Target, Drosophila melanogaster Frequenin-1: GKKSSKLKQDTIDRLTTDTYFTEKEIRQWHKGFLKDCPNGLLTEQGFIKIYKQFFPQGDPSKFASLVFRVFDENNDGSIEFEEFIRALSVTSKGNLDEKLQWAFRLYDVDNDGYITREEMYNIVDAIYQMVGQQPQSEDENTPQKRVDKIFDQMDKNHDGKLTLEEFREGSKADPRIVQALSLGGG

Starting nanobody (numbered sequentially along the chain): EVQLVESGGGLVQPGGSLTLSCAASGFTVSGYPTAWYRQAPGKKRELVAGVAIGVDTFYMDSVKGRFTISRDNAKNSVYLQMNSLRAEDTAVYYCAAGLLSSDGTAYWGQGTLVTVSS

Backbone model:
């Protein structure tokens, strides 16, 4: 068959300029991308497969679908290589502000500009399913109780919703919130 | 081609500390999901800590507060600092990397043994 998915130098040049990746890293990612997506488009099922390779003891399907939604910015059901690399650059190499902005889009499942308590529960639960961890139901460390503490600290006007600015300010003001949401490290 | 080589395991007393290293070759660790897994005798391999797409650093509840994952991109390496070790931490520890591949297989190191015993 034809090599229809050749990575163009123009694409490499844009990605090295706009992302934190080097040309070597971009070419390596592209080689892997074509093995999973020969037609150049990553579907939701393909995305879930990537997560299952990495988290074999849990069920990452729910979390992977939520992440796919954020990667699929035009909402057409597929991710092109360039879109994939741009999102990967932010999530893996971005600074705290960039990661928090990306995380806000992940938590804001309805894309209405706010994070609700229920949306935050949904994400944390999906992470527990992905890693195969059972929350302890009898103490203060349940995912729901962690979310409640975080949400109450951030929701300054107590209207049950977090704006991007409330989310960013709250997360920056308390490093324990960043750790509790599995954002940032170091 | 792609290799992950763990080191730093050994015998340590309860309450002690160890640092595990995972040296990567054949790819640049920056940007790829990486994780530490462990397998105790007679038990299934279980996740310990990692970095994944959509989640920066994460820790299983059993090790949170005691273990710290980090990366050194200049050395192309991933580390696991293990403090306040307990007998239940005894296991072979594996480093894993999530590369895109058509056969659906993640890359794994050979493992390094950690024994916590008095």
């Amino acid at each position: 068959g034809k090599k229809s998915s050749k990575l163009k130098q123009d694409t490499i040049d844009r990605l090295t300029t706009d992302t934190y990746f080097t040309e070597k890293e971009i070419r390596q990612w592209h080689k892997g991308f074509l093995k999973d997506c020969p037609n150049g488009l990553l579907t939701e099922q393909g995305f879930i497969k990537i997560y299952k390779q990495f988290f074999p003891q849990g069920d990452p399907s729910k979390f992977a679908s939520l992440v796919f939604r954020v990667f699929d910015e035009n909402n057409d059901g597929s991710i092109e290589f360039e879109e994939f690399i741009r999102a990967l650059s932010v999530t893996s190499k971005g600074n705290l502000d960039e990661k928090l902005q990306w995380a806000f889009r992940l938590y804001d499942v309805d894309n209405d500009g706010y994070i609700t308590r229920e949306e935050m529960y949904n994400i944390v639960d999906a992470i527990y399913q992905m890693v195969g961890q059972q929350p302890q139901s009898e103490d203060e460390n349940t995912p729901q109780k962690r979310v409640d503490k975080i949400f109450d600290q951030m929701d300054k006007n107590h209207d049950g919703k977090l704006t991007l600015e409330e989310f960013r300010e709250g997360s920056k003001a308390d490093p324990r919130i960043v750790q509790a949401l599995s954002l940032g490290g170091g | 081609e792609v290799q992950l080589v763990e080191s730093g395991g050994g015998l340590v007393q309860p309450g002690g500390s160890l640092t595990l290293s995972c040296a990567a070759s054949g790819f640049t660790v920056s940007g790829y999901p990486t994780a530490w897994y462990r397998q105790a005798p007679g038990k299934k391999r279980e996740l310990v800590a990692g970095v994944a797409i959509g989640v920066d650093t994460f820790y299983m509840d059993s090790v949170k507060g005691r273990f710290t994952i980090s990366r050194d991109n200049a050395k192309n390496s991933v580390y696991l600092q293990m403090n306040s070790l307990r007998a239940e931490d005894t296991a072979v520890y594996y480093c894993a990397a999530g590369l895109l591949s058509s056969d659906g297989t993640a890359y794994w190191g050979q493992g390094t043994l950690v024994t916590v015993s008095s």

All structures and changes in binding described here are computational predictions, and none has been measured.

## Variant 1

Phe27Gln + Thr57Ser changes a CDR1 residue grazing target Gln28 and a CDR2 residue near target Ser182 and Gly184. The calculation favors this variant, which becomes the parent sequence. Gln27 rests against target Gln28, and Ser57 forms a backbone hydrogen bond with target Leu183; either could account for the gain.

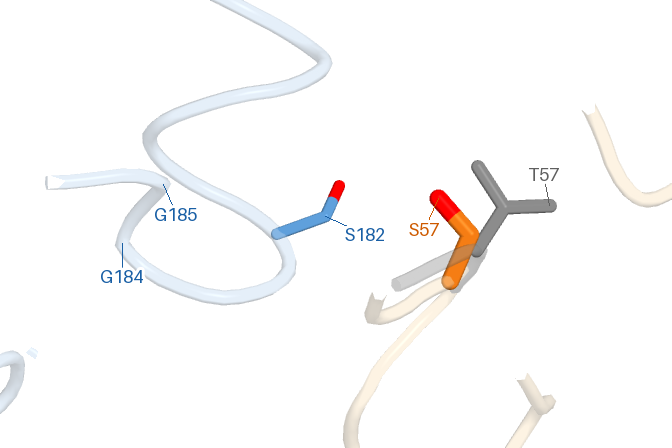
Thr57Ser beside target Ser182 and Gly184, with the old side chain gray, the new one orange and target residues blue. Dashes in these pictures mark polar contacts in a single prediction; some don't hold up in repeat predictions, and the text doesn't count them.

## Variant 2

Tyr32Leu + Val51Lys replaces a CDR1 ring lying against target Trp29 and a CDR2 valine near target Phe54. Predicted affinity is essentially unchanged, so the parent stays. Leu32 preserves the Trp29 contact and Lys51 finds no lasting partner, which may explain the tolerance.

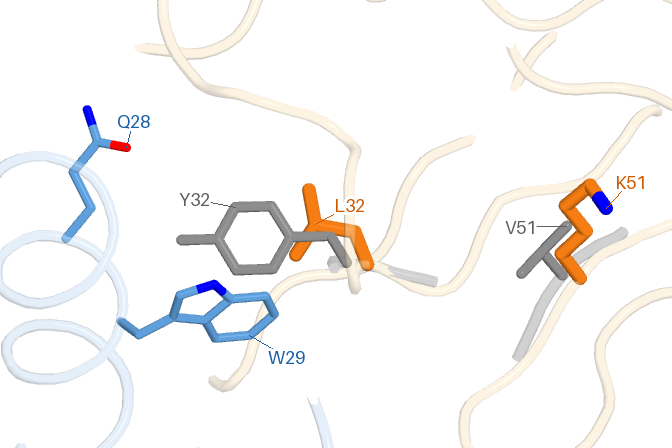
Tyr32Leu + Val51Lys, with target Gln28 and Trp29.

## Variant 3

In CDR1, Ser30Ile + Thr34Val removes a serine hydrogen-bonded to target Trp29 and Lys93 and a threonine skimming target Phe54. The result is expected to be a weaker binder and is dropped. Both new residues make only marginal contact. Losing the hydrogen bonds at position 30 is a plausible cause, although framework bonds also disappear.

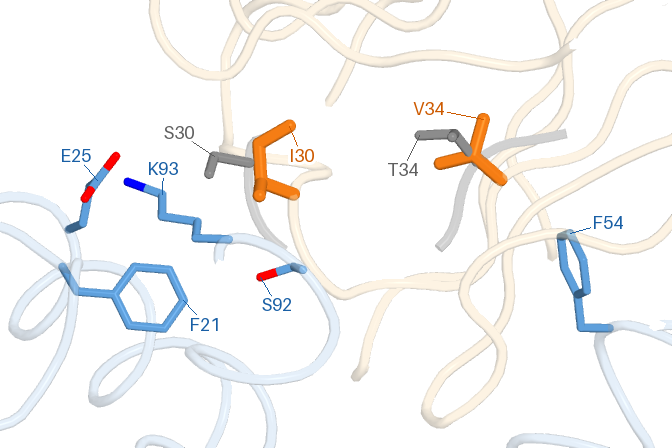
Ser30Ile + Thr34Val, with target Phe54, Ser92 and Lys93.

## Variant 4

Ser57Asn + Tyr59Leu alters CDR2, where the serine bonds to the backbone of target Leu183 and the tyrosine meets target Gln179. The calculation shows no preference, and the parent is retained. Asn57 hydrogen-bonds to target Ser182 and Leu183, perhaps offsetting the lost tyrosine contact.

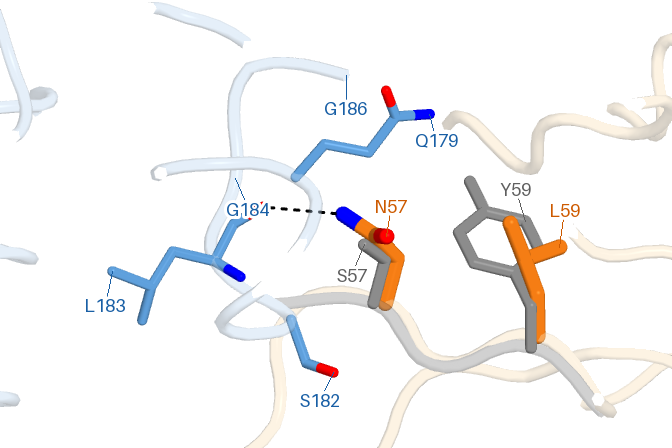
Ser57Asn + Tyr59Leu, with target Gln179, Ser182 and Leu183.

## Variant 5

Asp56Gln + Leu100Asn replaces a CDR2 aspartate salt-bridged to target Lys99 and a CDR3 leucine touching target Ile50. Little change in affinity is expected, and neither mutation is kept. Gln56 hydrogen-bonds to the backbone of target Ser92, and Asn100 to target Lys35, so new polar contacts may compensate for those removed.

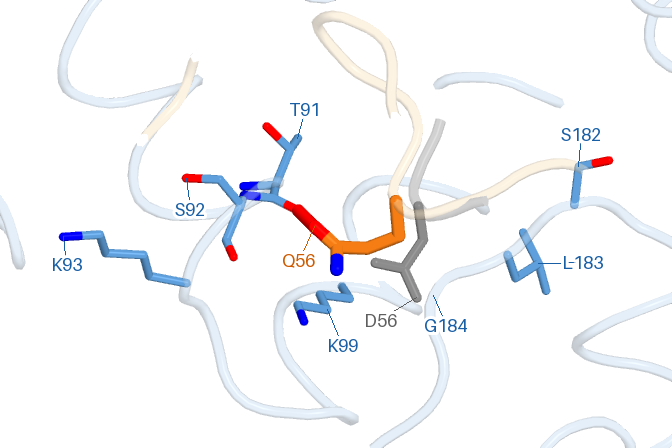
Asp56Gln among target Thr91, Ser92, Lys99 and Gly184.

## Variant 6

Asp56Ile alone removes the same salt bridge to target Lys99. It is expected to enhance affinity slightly and is carried forward. The nanobody shifts, placing Ile56 against target Leu106 and Leu181, while binder Ser30 loses its hydrogen bonds. A nonpolar side chain probably lets CDR2 settle on a hydrophobic surface where a charge would be costly to bury.

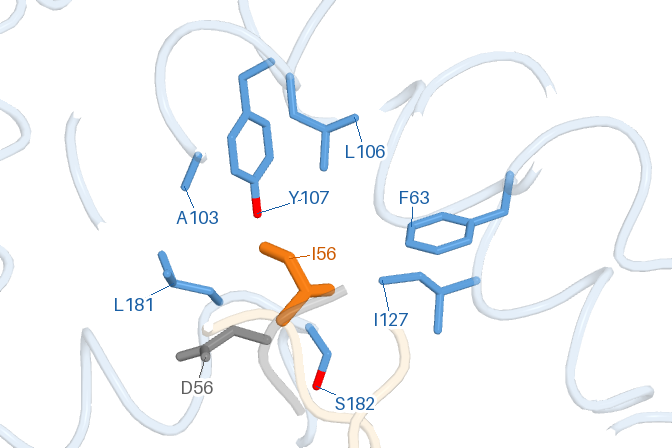
Asp56Ile near target Leu106 and Leu181, with the old binder superimposed on the new pose.

## Variant 7

Ser30Gln + Gly98Ile enlarges a CDR1 residue touching target Ser92 and a CDR3 residue just reaching target Phe54. Modelled binding holds level, leaving the parent in place. Ile98 contacts target Ile50 and Phe54, but Gln30 engages little and binder Ala106 loses Phe54, so the effects may cancel.

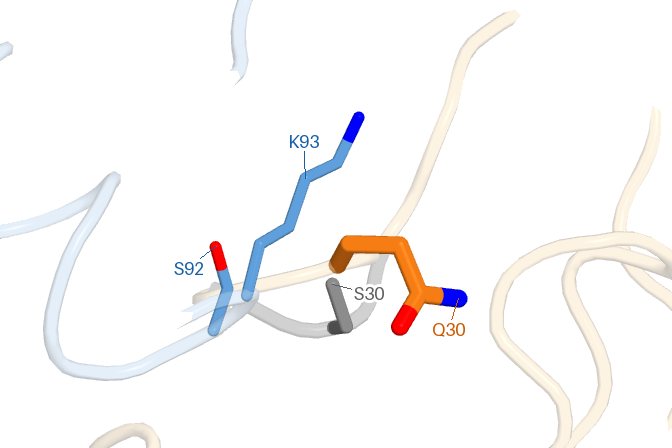
Ser30Gln beside target Ser92 and Lys93.

## Variant 8

Gln27Phe + Thr34Val changes two CDR1 residues in glancing contact with target Trp29 and Phe54, respectively. The pair is neutral in the calculation and is not adopted. Although the pose moves, neither new side chain makes substantial contact, consistent with peripheral roles.

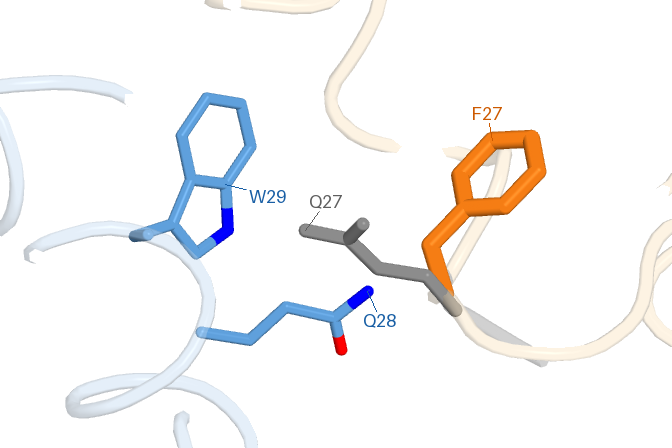
Gln27Phe beside target Gln28 and Trp29.

## Variant 9

In CDR2, Phe58Ile + Tyr59Asp replaces a ring nestled among target Phe55, Ile127, Met130 and Val131, along with a loosely engaged tyrosine. Comparable affinity is predicted, and the parent stands. Ile58 keeps most of those contacts, suggesting that an aromatic ring is unnecessary, while Asp59 hydrogen-bonds to the backbone of target Gly184.

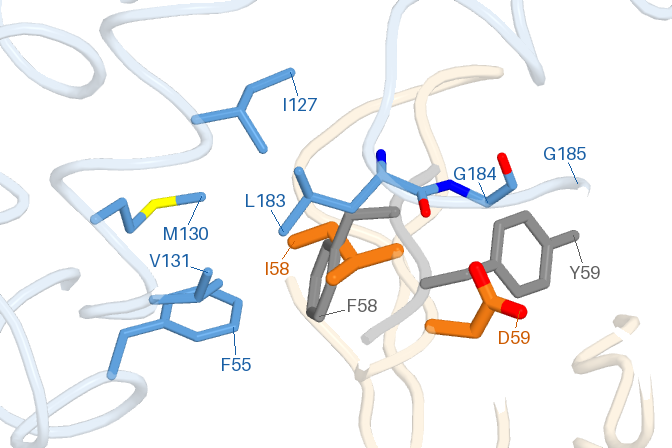
Phe58Ile + Tyr59Asp, with target Phe55, Ile127, Val131 and Gly184.

## Variant 10

Ala52Pro + Leu99Lys changes a CDR2 alanine that touches target Phe63 and bonds through its backbone to target Tyr51, plus a CDR3 leucine near target Ile50. This variant is expected to be a stronger binder and becomes the parent. Pro52 keeps both interactions and adds target Phe55 and Met130, whereas binder Lys99 makes little contact. The proline ring plausibly fills a hydrophobic space, though its effect is not isolated.

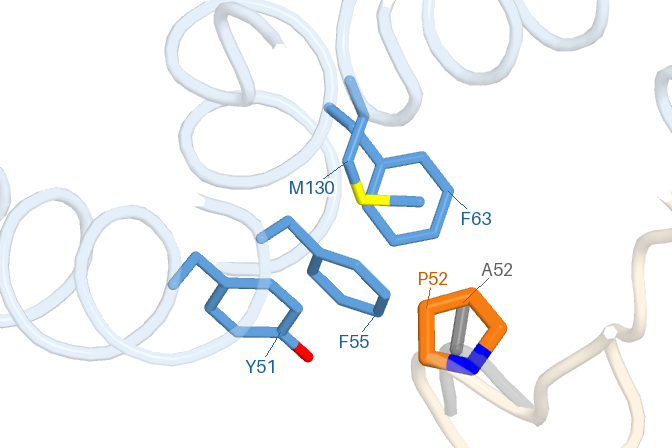
Ala52Pro among target Tyr51, Phe55, Phe63 and Met130.

## Variant 11

Ser57Thr + Gly98Ala + Ala106Val enlarges a CDR2 serine lying loosely along target residues 182–184 and two CDR3 residues beside target Phe54. The combination is favored by the calculation, and all three are kept. Thr57 pairs with the backbone of target Ser182, Ala98 and Val106 both press against Phe54, and binder Lys99 gains a salt bridge to target Asp36. Small additions of bulk may tighten the fit, but their contributions cannot be separated.

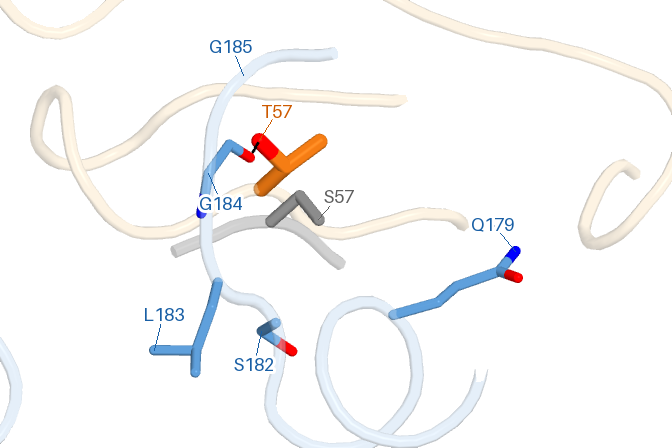
Ser57Thr alongside target Ser182, Leu183 and Gly184.

## Variant 12

Ile56Leu swaps isomers where CDR2 meets target Phe63 and Leu106. No appreciable affinity change is predicted, so isoleucine remains. Leucine reaches the same two residues, suggesting that hydrophobicity matters more here than branching.

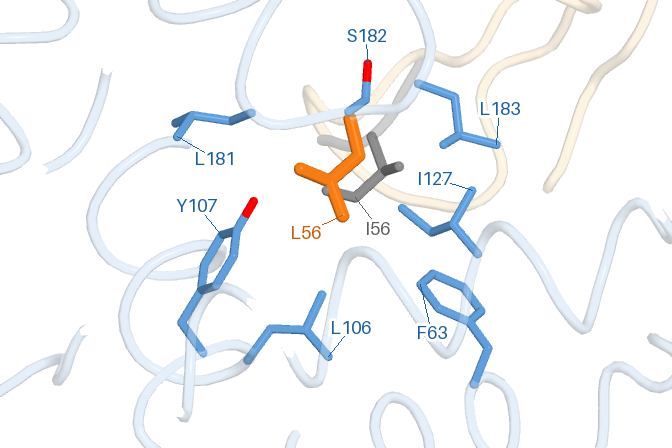
Ile56Leu beside target Phe63 and Leu106.

## Variant 13

At the base of CDR3, Ala96Val enlarges a residue already touching target Phe54. The calculation rates it alongside the parent, which is retained. Valine finds no additional partner, so its extra methyl groups apparently add little.

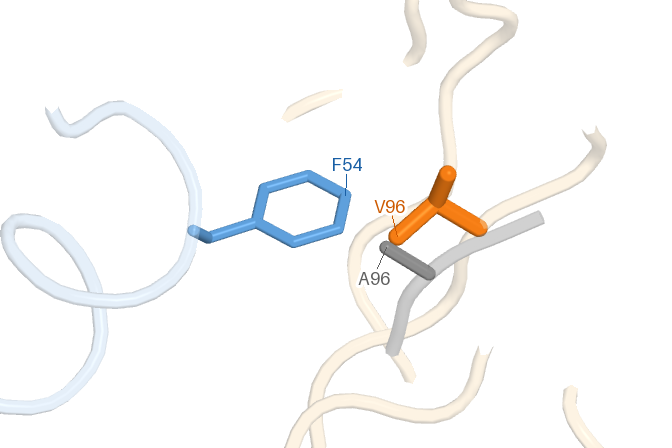
Ala96Val beside target Phe54.

## Variant 14

Ser30Arg + Thr105Glu introduces charges at a CDR1 position near target Trp29 and Ser92 and a CDR3 position without a regular partner. These mutations are expected to reduce affinity and are discarded. Arg30 lies near target Lys93 and Glu105 near target Asp36, making like-charge repulsion at either site a likely cause.

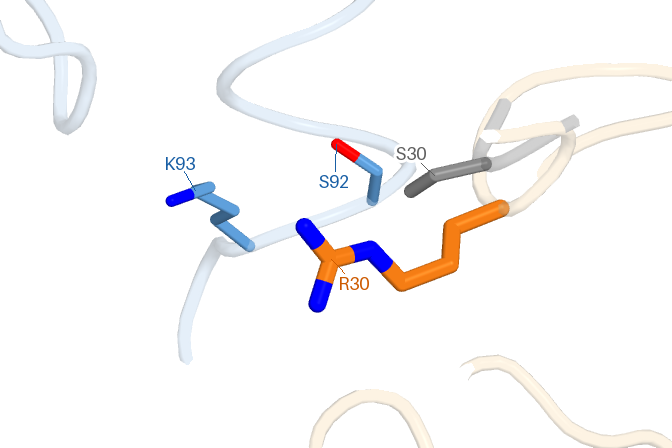
Ser30Arg beside target Ser92 and Lys93.

## Variant 15

In CDR3, Ala98Leu + Gly104Gln replaces an alanine against target Phe54 and a glycine skirting target Ile50 and Gln53. The calculation slightly disfavors the pair, and it is set aside. Leu98 adds Ile50 and Gln104 makes little contact, while binder Pro52 loses target Phe55. Added bulk may disturb the fit elsewhere, although isoleucine at 98 is tolerated in variant 7.

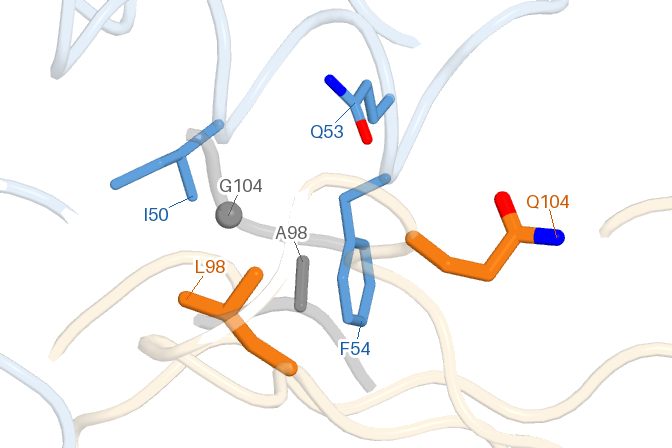
Ala98Leu + Gly104Gln, with target Ile50, Gln53 and Phe54.

## Variant 16

Pro52Ala + Leu100Phe changes the proline contacting target Phe55, Phe63 and Met130 and the leucine among target Phe47, Ile50, Phe71 and Phe84. Weaker binding is expected, so the parent is unchanged. Ala52 loses Phe55 and Met130, while Phe100 loses Phe71. This fits a packing role for the proline, though the larger ring at 100 may also contribute.

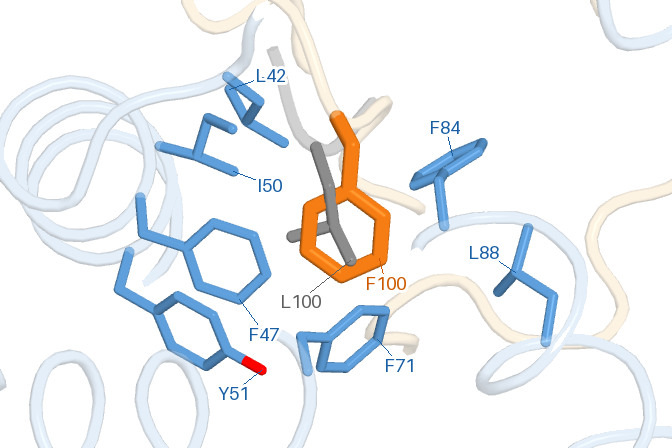
Leu100Phe among target Phe47, Ile50, Phe71 and Phe84.

## Variant 17

Thr57Tyr + Ser101Arg alters a CDR2 residue backbone-bonded to target Ser182 and a CDR3 residue touching target Asp36. Computed affinity is much the same, and neither is adopted. Tyr57 preserves the backbone pairing. Arg101 gains a salt bridge to Asp36 as binder Lys99 loses its own, probably an even exchange.

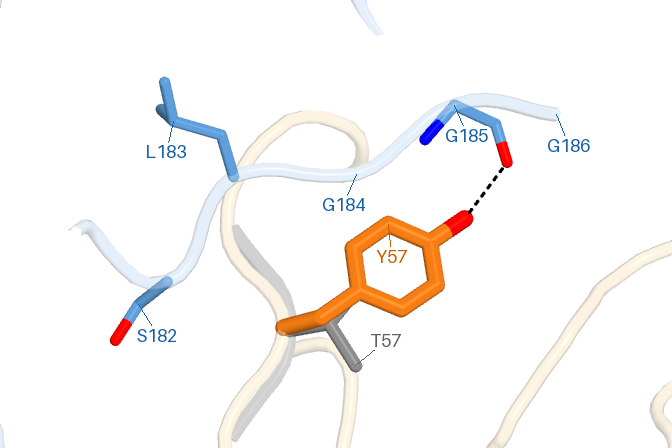
Thr57Tyr alongside target Ser182, Gly184 and Gly185.

## Variant 18

Phe58Val + Ser102Gly trims a CDR2 ring against target Val131 and a CDR3 serine loosely adjoining target Asp36 and Lys49. The pair is expected to enhance affinity and enters the parent sequence. Val58 still meets Val131, and although Gly102 makes little contact, neighboring Ser101 gains contact with target Phe33 and a hydrogen bond to Asp36. Glycine may let the loop seat better, but either mutation could be responsible.

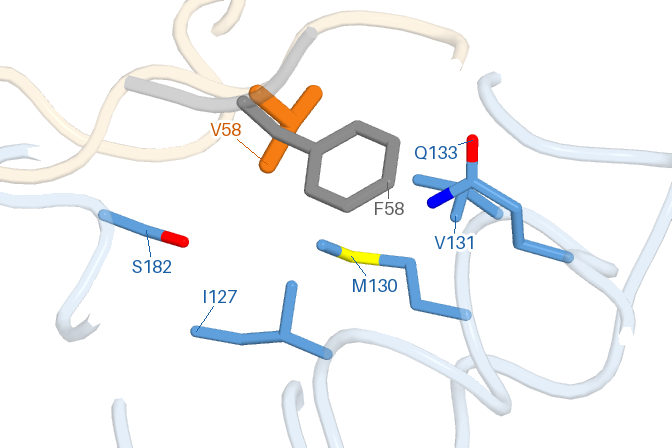
Phe58Val near target Ile127, Met130 and Val131.

## Variant 19

Gln27Phe + Val55Ile + Lys99Ala changes a glutamine near target Gly32, a CDR2 valine among target Thr91, Lys99, Trp102 and Ala103, and the binder lysine paired with target Asp36. The variant is probably disfavored by the calculation and is not kept. Ile55 loses most of the valine's partners and its backbone bond to target Gly184, and Ala99 cannot form the salt bridge. Either loss could matter, while Phe27 has no stable contact.

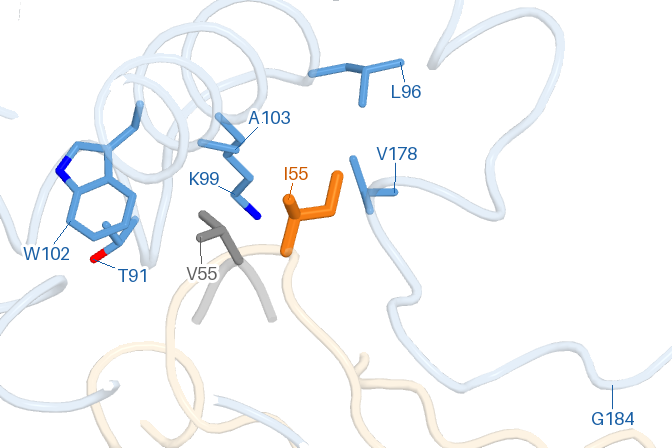
Val55Ile among target Thr91, Lys99, Trp102 and Val178.

## Final sequence and interface preferences

Variant 18 is the best overall and is predicted to bind far more strongly than the start. It carries Phe27Gln + Ala52Pro + Asp56Ile + Phe58Val + Gly98Ala + Leu99Lys + Ser102Gly + Ala106Val, with position 57 back at threonine.

Final nanobody: EVQLVESGGGLVQPGGSLTLSCAASGQTVSGYPTAWYRQAPGKKRELVAGVPIGVITVYMDSVKGRFTISRDNAKNSVYLQMNSLRAEDTAVYYCAAAKLSGDGTVYWGQGTLVTVSS

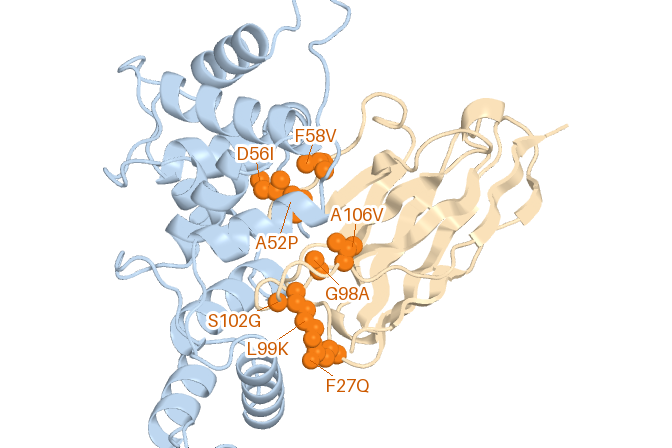
The final complex, with the target pale blue, the binder pale orange and side chains that differ from the start as orange spheres.

The predictions favor a largely hydrophobic CDR2: proline at 52 against target Phe55, Phe63 and Met130, Ile53 and Val55 against target Trp102, and isoleucine or leucine at 56 against target Leu106. Valine suffices at 58, while position 57 bonds through its backbone and accepts varied side chains.

Around target Phe54, they favor compact nonpolar binder residues at 33, 35, 96, 98 and 106, with framework Tyr37 supplying a hydrogen bond. In CDR3, Leu100 meets the target's aromatic residues, and Lys99 and Ser101 offer positive and polar partners to target Asp36.

The features to avoid are inferred from combined mutations: a positive charge near target Lys93, an added negative charge near target Asp36, isoleucine at binder position 30, alanine at 52 together with phenylalanine at 100 and, more tentatively, extra bulk at 55 or at 98 and 104 together.